User: How can an antibody grip a surface where acidic and basic side chains sit beside exposed leucines? The target is a YCII-related domain-containing protein and the binder is an Fv, numbered sequentially along each chain.

Target: MTTQASAAPSFHVLQYKYVPDILEKRTPFREAHLSKAGEKAAQGRIVLGGALAEPVDSALFVWKNSTTEEIEEFVKADPYILNGLVTDWSIRPYMVMIGQ

Starting design: VH: EVQLVESGGGLVQPGGSLRLSCAASGFTFSLYYMSWVRQAPGKGLEWVSVIQTGGATYYADSVKGRFTISRHNSKNTLYLQMNSLRAEDTAVYYCARSDIDDPVWGQGTTVTVSS VL: DIVMTQSPSFLSASVGDRVTITCRASQGISTELAWYQQKPGKAPKLLIYAAKHLDSGVPSRFSGSGSGTEFTLTISSLQPEDFATYYCQQFSPSGILTFGQGTKLEIK

Predicted starting complex, target first:
């Protein structure tokens, strides 16, 4: 009798690069953006998300058990993306060594 | 309309306790850092404490170990439990949505610590 | 910990004057600085965020400038309703707020 081990969780990092003046420009879209990210956090898909600061010019979202395609769907629906606030973004697999 | 309304202030003796509440409305409370800021009579603004969206808390050295910030996201309410109160804790206490580009302040609630 | 130092602590000026208040940070804070106006018995009112951006409804006579460690608030033509105390405030990424000691502006 063999016990099958659970699959290890997978992680990806989504990064955004913001336009200059993001703190002014994001204001009309901020609530909707935070709500969409919050929905993914409630599902256990985003486990860490926020903006880098000093300066505020980028964001980082750590995704768990999510495919690149699922993360791309989030990106395409993000009010920040739809309204031109993000100049560049990337999704990369993330080898978590500490903190899982 | 975004609103923060503080309550629970009053007169207490040194060594006593009070619990402040802040009712939030008009925004998704769980998505924001929330702070308490106080102002003693005739003095400047002093940050007291913050609670982050994930529940992490930070305190000014002057209140650490005596005050506890907490939040109840489903009730849209921020709390400050104040224990071992001292005369220097006498102030107006403001609830604040501590957001770099869209801060919001309540009207304040007065705490007086006096024998 | 960051220390925010305002100057002057007290200022008396006439209607129509140009007024400048300075705030210095003990270390670089980029542009993550706000200015508040507070009148007696009232909560602070945001004037300027991100060092230079006017909050909605703030008169255009108010302006902010600076980055790094030195910041200024300017009132280009002082009005009677501008009697107040002004505070600069730094926002840390952890959510800790640091205030300058305030500048009390009185109208002659």

Expert: It has to accommodate the charges while covering the hydrophobic patches. All structures and binding effects here are computed, not measured in a laboratory.

User: Heavy-chain D102 has no steady contact, light-chain S30 lies against target E54 and P55, and light-chain H53 touches and hydrogen-bonds to target E24. What does heavy-chain D102N + light-chain S30F + light-chain H53Y do to affinity?

Expert: It raises predicted affinity, and this becomes the parent sequence. N102 makes no steady contact, F30 keeps the serine's partners, and Y53 rests on target E24 without the hydrogen bond. Light-chain E32 loses its bond to the target V56 backbone. Broader aromatic surfaces may help, but no mutation is isolated.

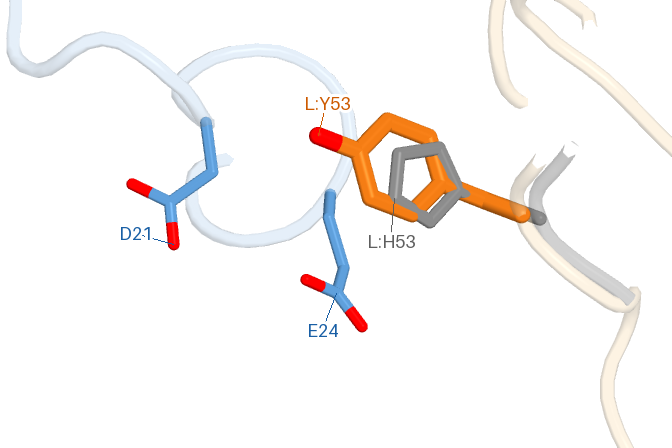
Light-chain H53Y near target D21 and E24, with the old side chain gray, the new one orange and target residues blue. These views use one predicted model apiece and draw its polar contacts as dashes; the description keeps to bonds found in a majority of the models.

User: Heavy-chain Y32 hydrogen-bonds to target E31, and light-chain Y49 touches target E24. How does heavy-chain Y32V + light-chain Y49W rate?

Expert: Very harmful, the prediction says. W49 reaches target L23 as well as E24, but V32 has no steady contact. Losing the heavy-chain tyrosine's bond may outweigh the added packing.

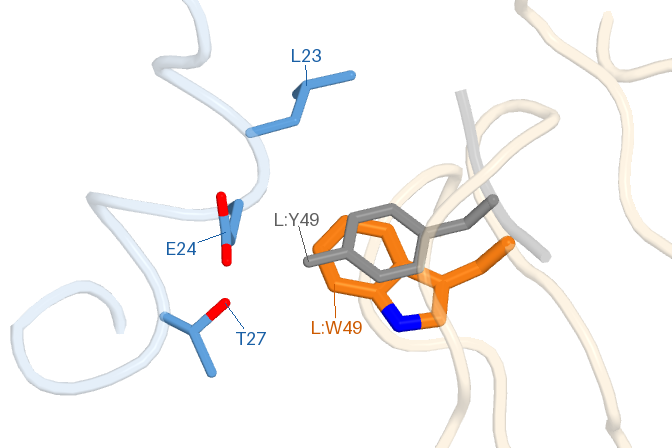
Light-chain Y49W near target L23, E24 and T27.

User: Light-chain E32 bonds to the target E54 backbone despite their like charges, and light-chain A50 grazes target L23. Would light-chain E32R + A50I hold more firmly?

Expert: No, far less firmly in the model. R32 forms a salt bridge with target E54 and I50 meets target L23, but heavy-chain I100 and D101 lose that leucine. The bulkier I50 may displace them.

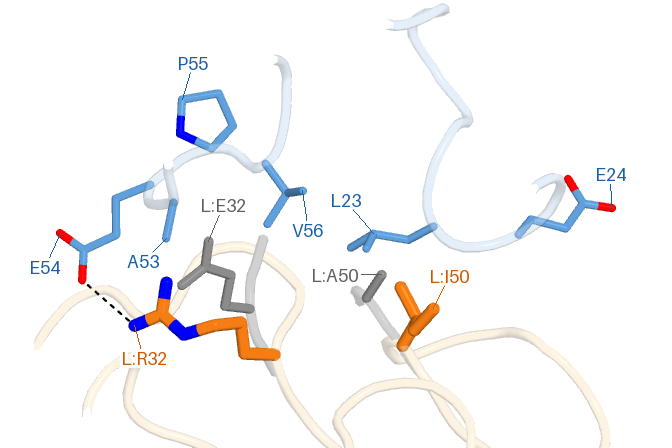
Light-chain E32R + A50I near target L23, E24 and E54.

User: Heavy-chain I100 touches target L23, light-chain F30 target E54 and P55, and light-chain Y53 target E24. Does heavy-chain I100W + light-chain F30V + light-chain Y53K strengthen or weaken the complex?

Expert: It greatly weakens the predicted complex. No reliable binding arrangement emerges, so contacts cannot explain why.

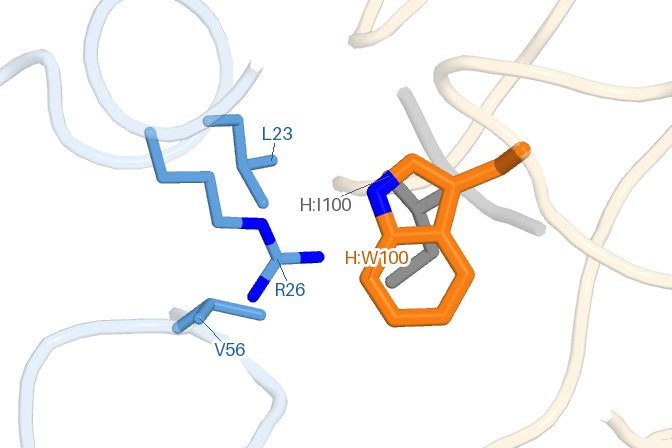
Heavy-chain I100W near target L23, R26 and V56.

User: Heavy-chain Y58, in CDR-H2, has no steady contact. What does Y58A do to affinity?

Expert: Computed affinity rises, and Y58A joins the parent sequence. Alanine makes no steady contact either, leaving the gain unexplained.

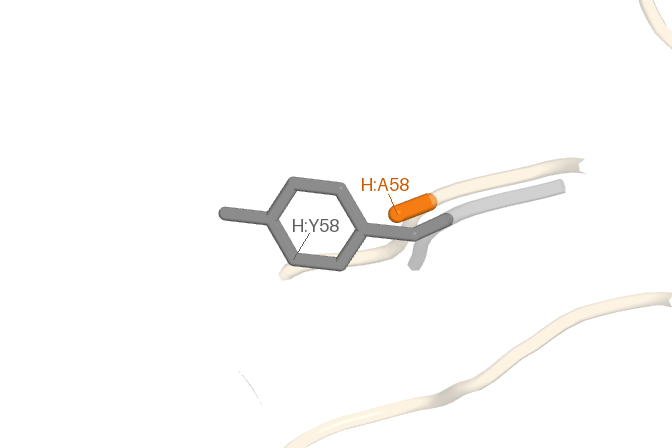
Heavy-chain Y58A, with no target residue close enough to draw.

User: Light-chain Y53 rests against target E24. How would you rate Y53N?

Expert: Harmful to predicted binding. Asparagine only brushes target E24, which suggests that the ring supplies useful packing along the glutamate's side chain.

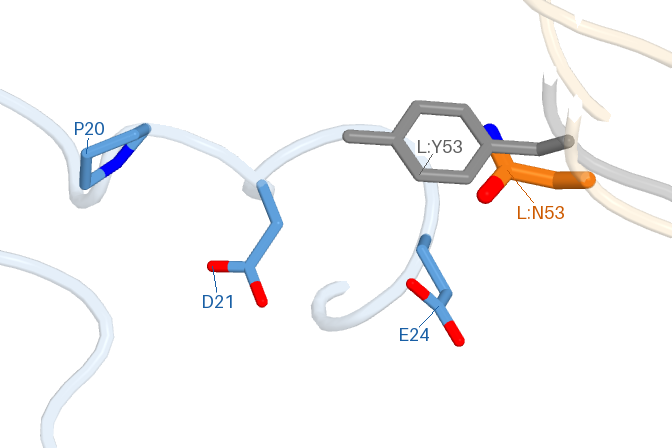
Light-chain Y53N near target P20, D21 and E24.

User: Heavy-chain D99 forms a salt bridge with target R30, and light-chain F30 covers target E54 and P55. Would heavy-chain D99A + light-chain F30L grip more firmly?

Expert: No, the expected grip is far weaker, and the model cannot place the binder with confidence. Removing the arginine's charge partner is a plausible cause, though F30L may contribute.

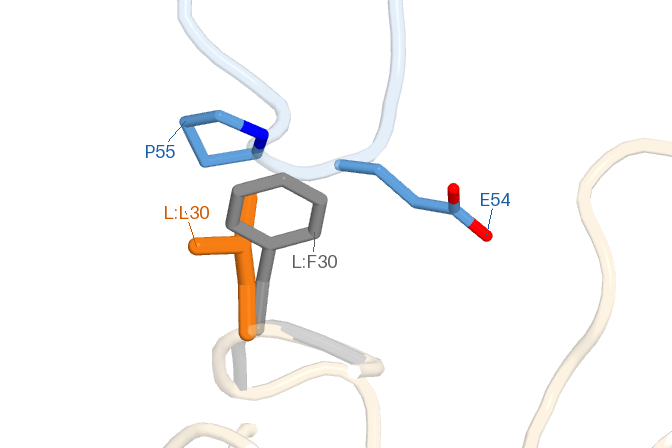
Light-chain F30L, laid onto the earlier design's pose, near target E54 and P55.

User: Those two residues keep their contacts in the parent sequence, where light-chain P93 touches target A53 and E54. Does heavy-chain D99E + light-chain F30A + light-chain P93W strengthen or weaken the complex?

Expert: It weakens the modelled complex. E99 keeps the bridge to target R30, but heavy-chain D101 loses its own. A30 gives up target P55, and W93 has no steady contact. The longer acid may disturb the shared charge pairing while light-chain packing thins.

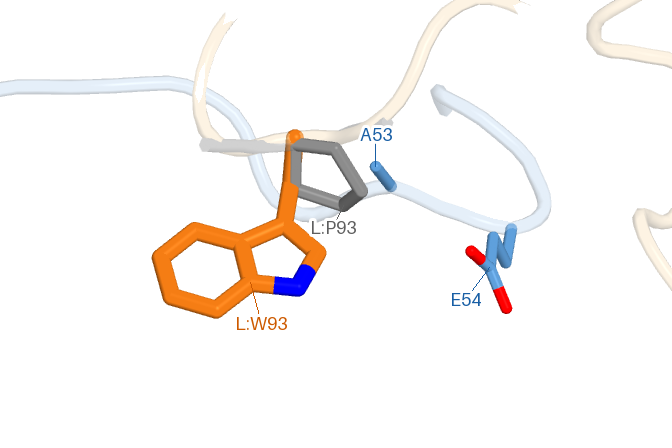
Light-chain P93W near target A53 and E54.

User: Heavy-chain T28 hydrogen-bonds to target E31 through backbone and side chain, while light-chain E32 touches target E54 and bonds to its backbone. What does heavy-chain T28Y + light-chain E32Y do to affinity?

Expert: Predicted affinity rises, and both enter the parent sequence. Y28 keeps the backbone bond and lies along the target helix at L34, S35 and G38. Light-chain Y32 packs against target E54 and V56 and bonds to both backbones. Light-chain Y53 also touches and bonds to target D21. Wider packing and one less acid beside target E54 probably help, in unknown shares.

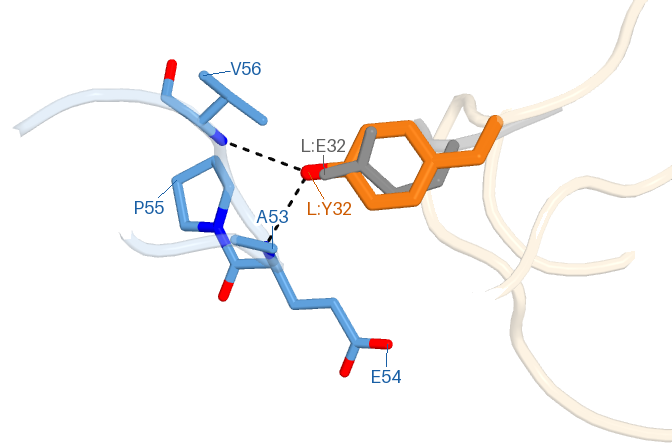
Light-chain E32Y near target A53, E54, P55 and V56.

User: Heavy-chain A56 has no steady contact, and light-chain F30 now touches only target E54. How does heavy-chain A56G + light-chain F30S rate?

Expert: Harmful, by the prediction. G56 makes no steady contact, S30 scarcely reaches target E54, and light-chain Y53 loses its packing against target D21. Serine may be too small here.

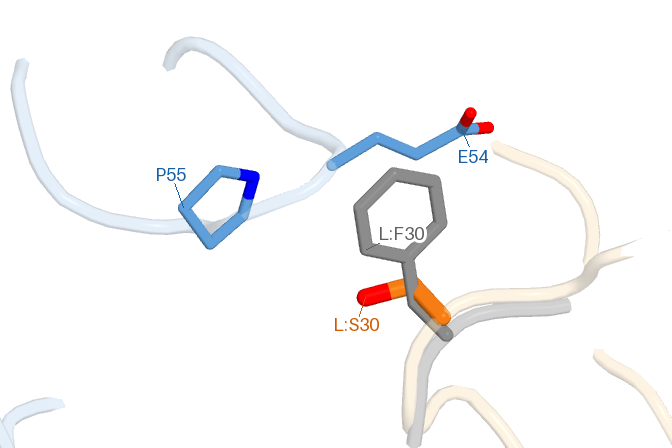
Light-chain F30S near target E54 and P55.

User: Heavy-chain Y28 covers target L34, S35 and G38, light-chain F30 touches target E54, and light-chain P93 meets target A53 and E54. Would heavy-chain Y28R + light-chain F30V + light-chain P93H hold more firmly?

Expert: No, far less firmly as modelled. V30 still touches target E54, but R28 loses target L34, H93 only skims E54, and light-chain Y53 lets go of target D21. Several losses probably add up.

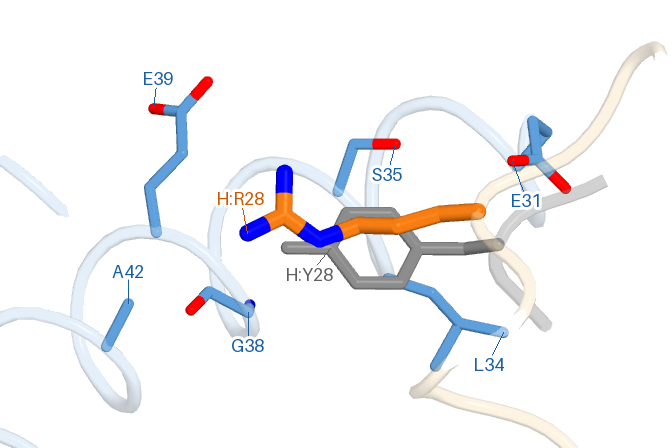
Heavy-chain Y28R near target E31, L34, S35 and G38.

User: Heavy-chain G54 has no steady contact. Does G54L strengthen or weaken the complex?

Expert: Neither, in the prediction, so the parent sequence stays. Leucine grazes target L48, apparently too lightly to matter.

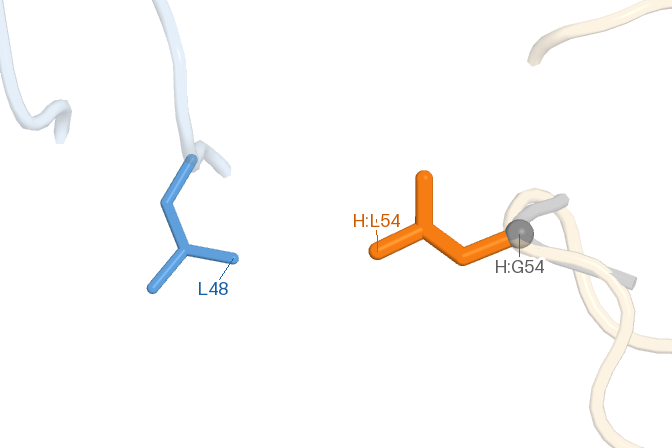
Heavy-chain G54L near target L48.

User: Heavy-chain Y32 bonds to target E31 and touches E31 and L34, while light-chain Y32 holds target E54 and V56. What does heavy-chain Y32A + light-chain Y32D do to affinity?

Expert: Computed affinity falls sharply. A32 loses contact, and D32 puts a negative charge beside target E54. Lost packing, lost hydrogen bonds and repulsion likely outweigh a new salt bridge from heavy-chain R97 to target E31.

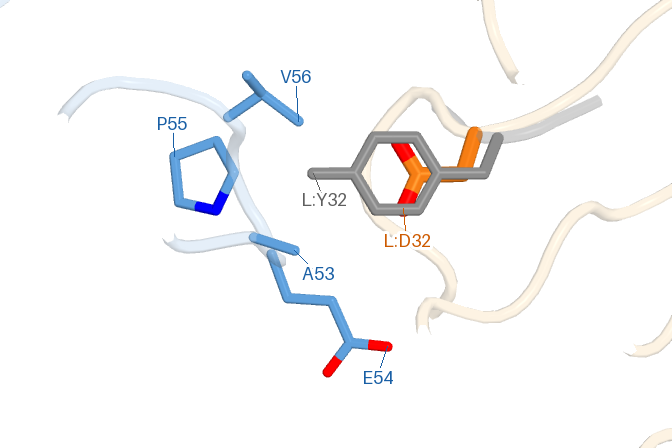
Light-chain Y32D near target E54 and V56.

User: Heavy-chain L31 sits against target L34, and light-chain A50 brushes target L23. How would you rate heavy-chain L31D + light-chain A50T?

Expert: Very harmful to predicted binding, with no dependable placement of the binder. Burying a charge against leucine could be costly, but this round cannot separate that from A50T.

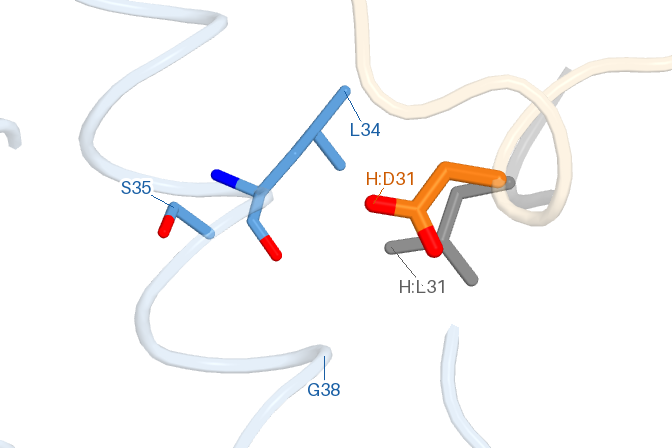
Heavy-chain L31D, laid onto the earlier design's pose, near target L34, S35 and G38.

User: Heavy-chain Y28 spans target L34, S35 and G38, and light-chain F30 meets target E54. Would heavy-chain Y28L + light-chain F30Y grip more firmly?

Expert: No, less firmly in the model. L28 touches target E31, L34 and S35 but misses G38, and light-chain Y53 loses packing against target D21. Y30 adds a bond to the target E54 backbone, which may not repay leucine's shorter reach.

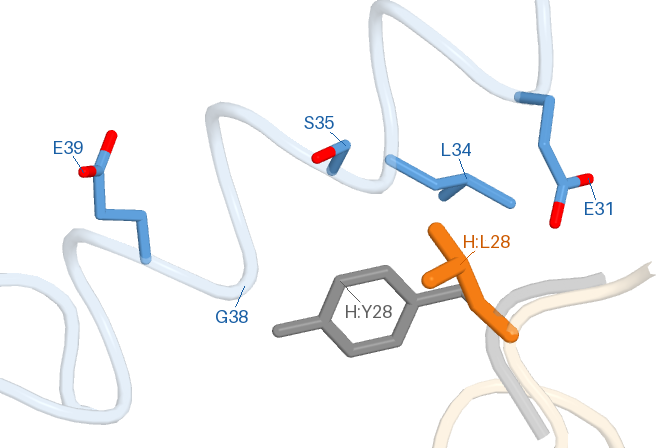
Heavy-chain Y28L near target E31, L34, S35 and G38.

User: Heavy-chain I100 touches target L23, and light-chain P93 touches target A53 and E54. Does heavy-chain I100D + light-chain P93F strengthen or weaken the complex?

Expert: It is predicted to weaken it greatly, leaving no trustworthy contacts to inspect. Aspartate may suit the leucine poorly, and replacing proline may reshape CDR-L3.

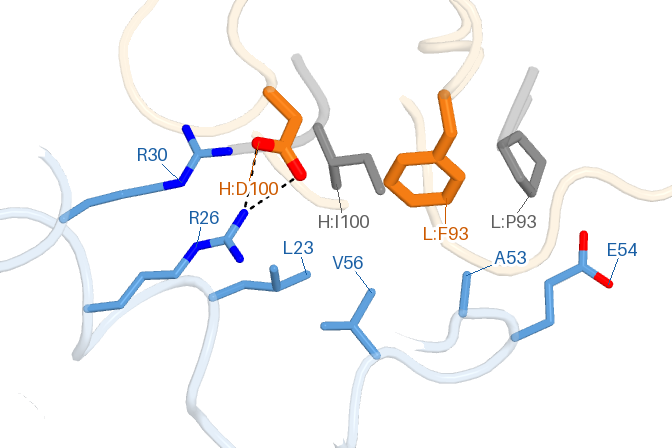
Heavy-chain I100D + light-chain P93F near target L23, R26, R30, A53 and E54.

User: Light-chain F30 lies against target E54. What does F30N alone do to affinity?

Expert: It lowers expected affinity. N30 still touches target E54, but light-chain Y53 loses packing against target D21. A broad nonpolar ring seems to serve better than a small amide.

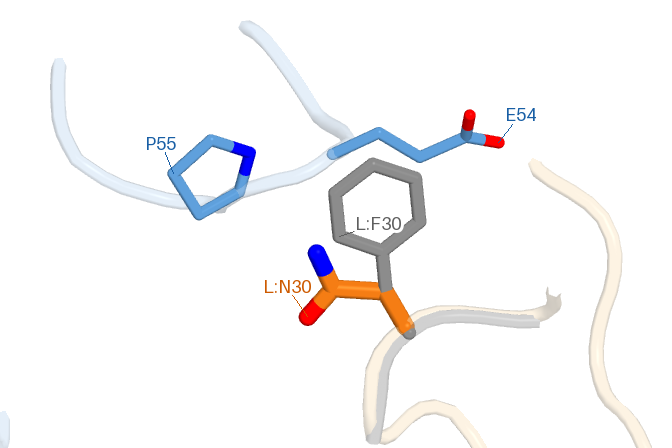
Light-chain F30N near target E54 and P55.

User: Heavy-chain Y33 has no steady contact. How does Y33F rate?

Expert: Neutral, as predicted binding goes, and it is not carried forward. Phenylalanine also lacks steady contact, so the hydroxyl appears to matter little.

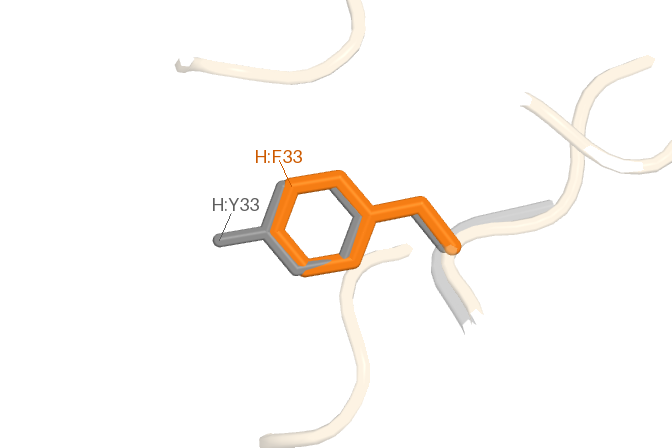
Heavy-chain Y33F, with no target residue close enough to draw.

User: Which design is best overall?

Expert: The one carrying heavy-chain T28Y + Y58A + D102N and light-chain S30F + E32Y + H53Y. It is predicted to bind far better than the start, with a confidently modelled interface.

Final design: VH: EVQLVESGGGLVQPGGSLRLSCAASGFYFSLYYMSWVRQAPGKGLEWVSVIQTGGATAYADSVKGRFTISRHNSKNTLYLQMNSLRAEDTAVYYCARSDIDNPVWGQGTTVTVSS VL: DIVMTQSPSFLSASVGDRVTITCRASQGIFTYLAWYQQKPGKAPKLLIYAAKYLDSGVPSRFSGSGSGTEFTLTISSLQPEDFATYYCQQFSPSGILTFGQGTKLEIK

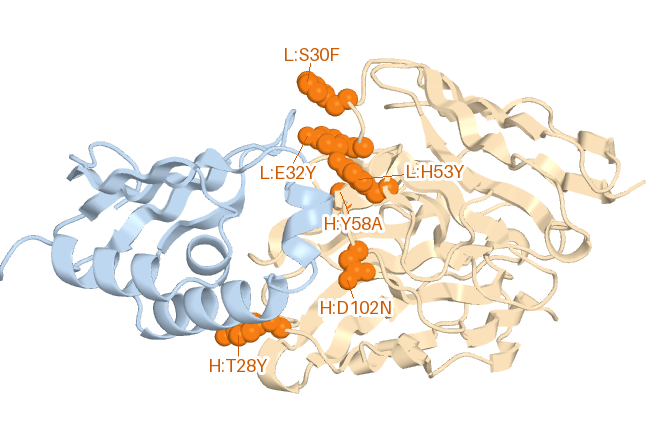
The whole final complex, with the target pale blue, the binder pale orange and side chains that differ from the start as orange spheres.

User: What does this target want from a binder?

Expert: The predictions favor short acids at heavy-chain 99 and 101, both pairing with target R30 and the latter also with R26. They favor hydrophobic heavy-chain I100 and L31 against target L23 and L34, and tyrosines at heavy-chain 28 and 32 along the helix bearing target E31.

On the light chain, they favor F30, Y32 and P93 against the target loop from A53 to V56, with the tyrosine bonding to its backbone. Light-chain Y49 and Y53 cover target E24, and Y53 also reaches target D21.

They argue against shrinking these aromatics, placing acids against the target's leucines or E54, and adding bulk at light-chain 50 or 93. Single mutations support the rings at light-chain 30 and 53, while the rest is inferred from contacts and combined mutations.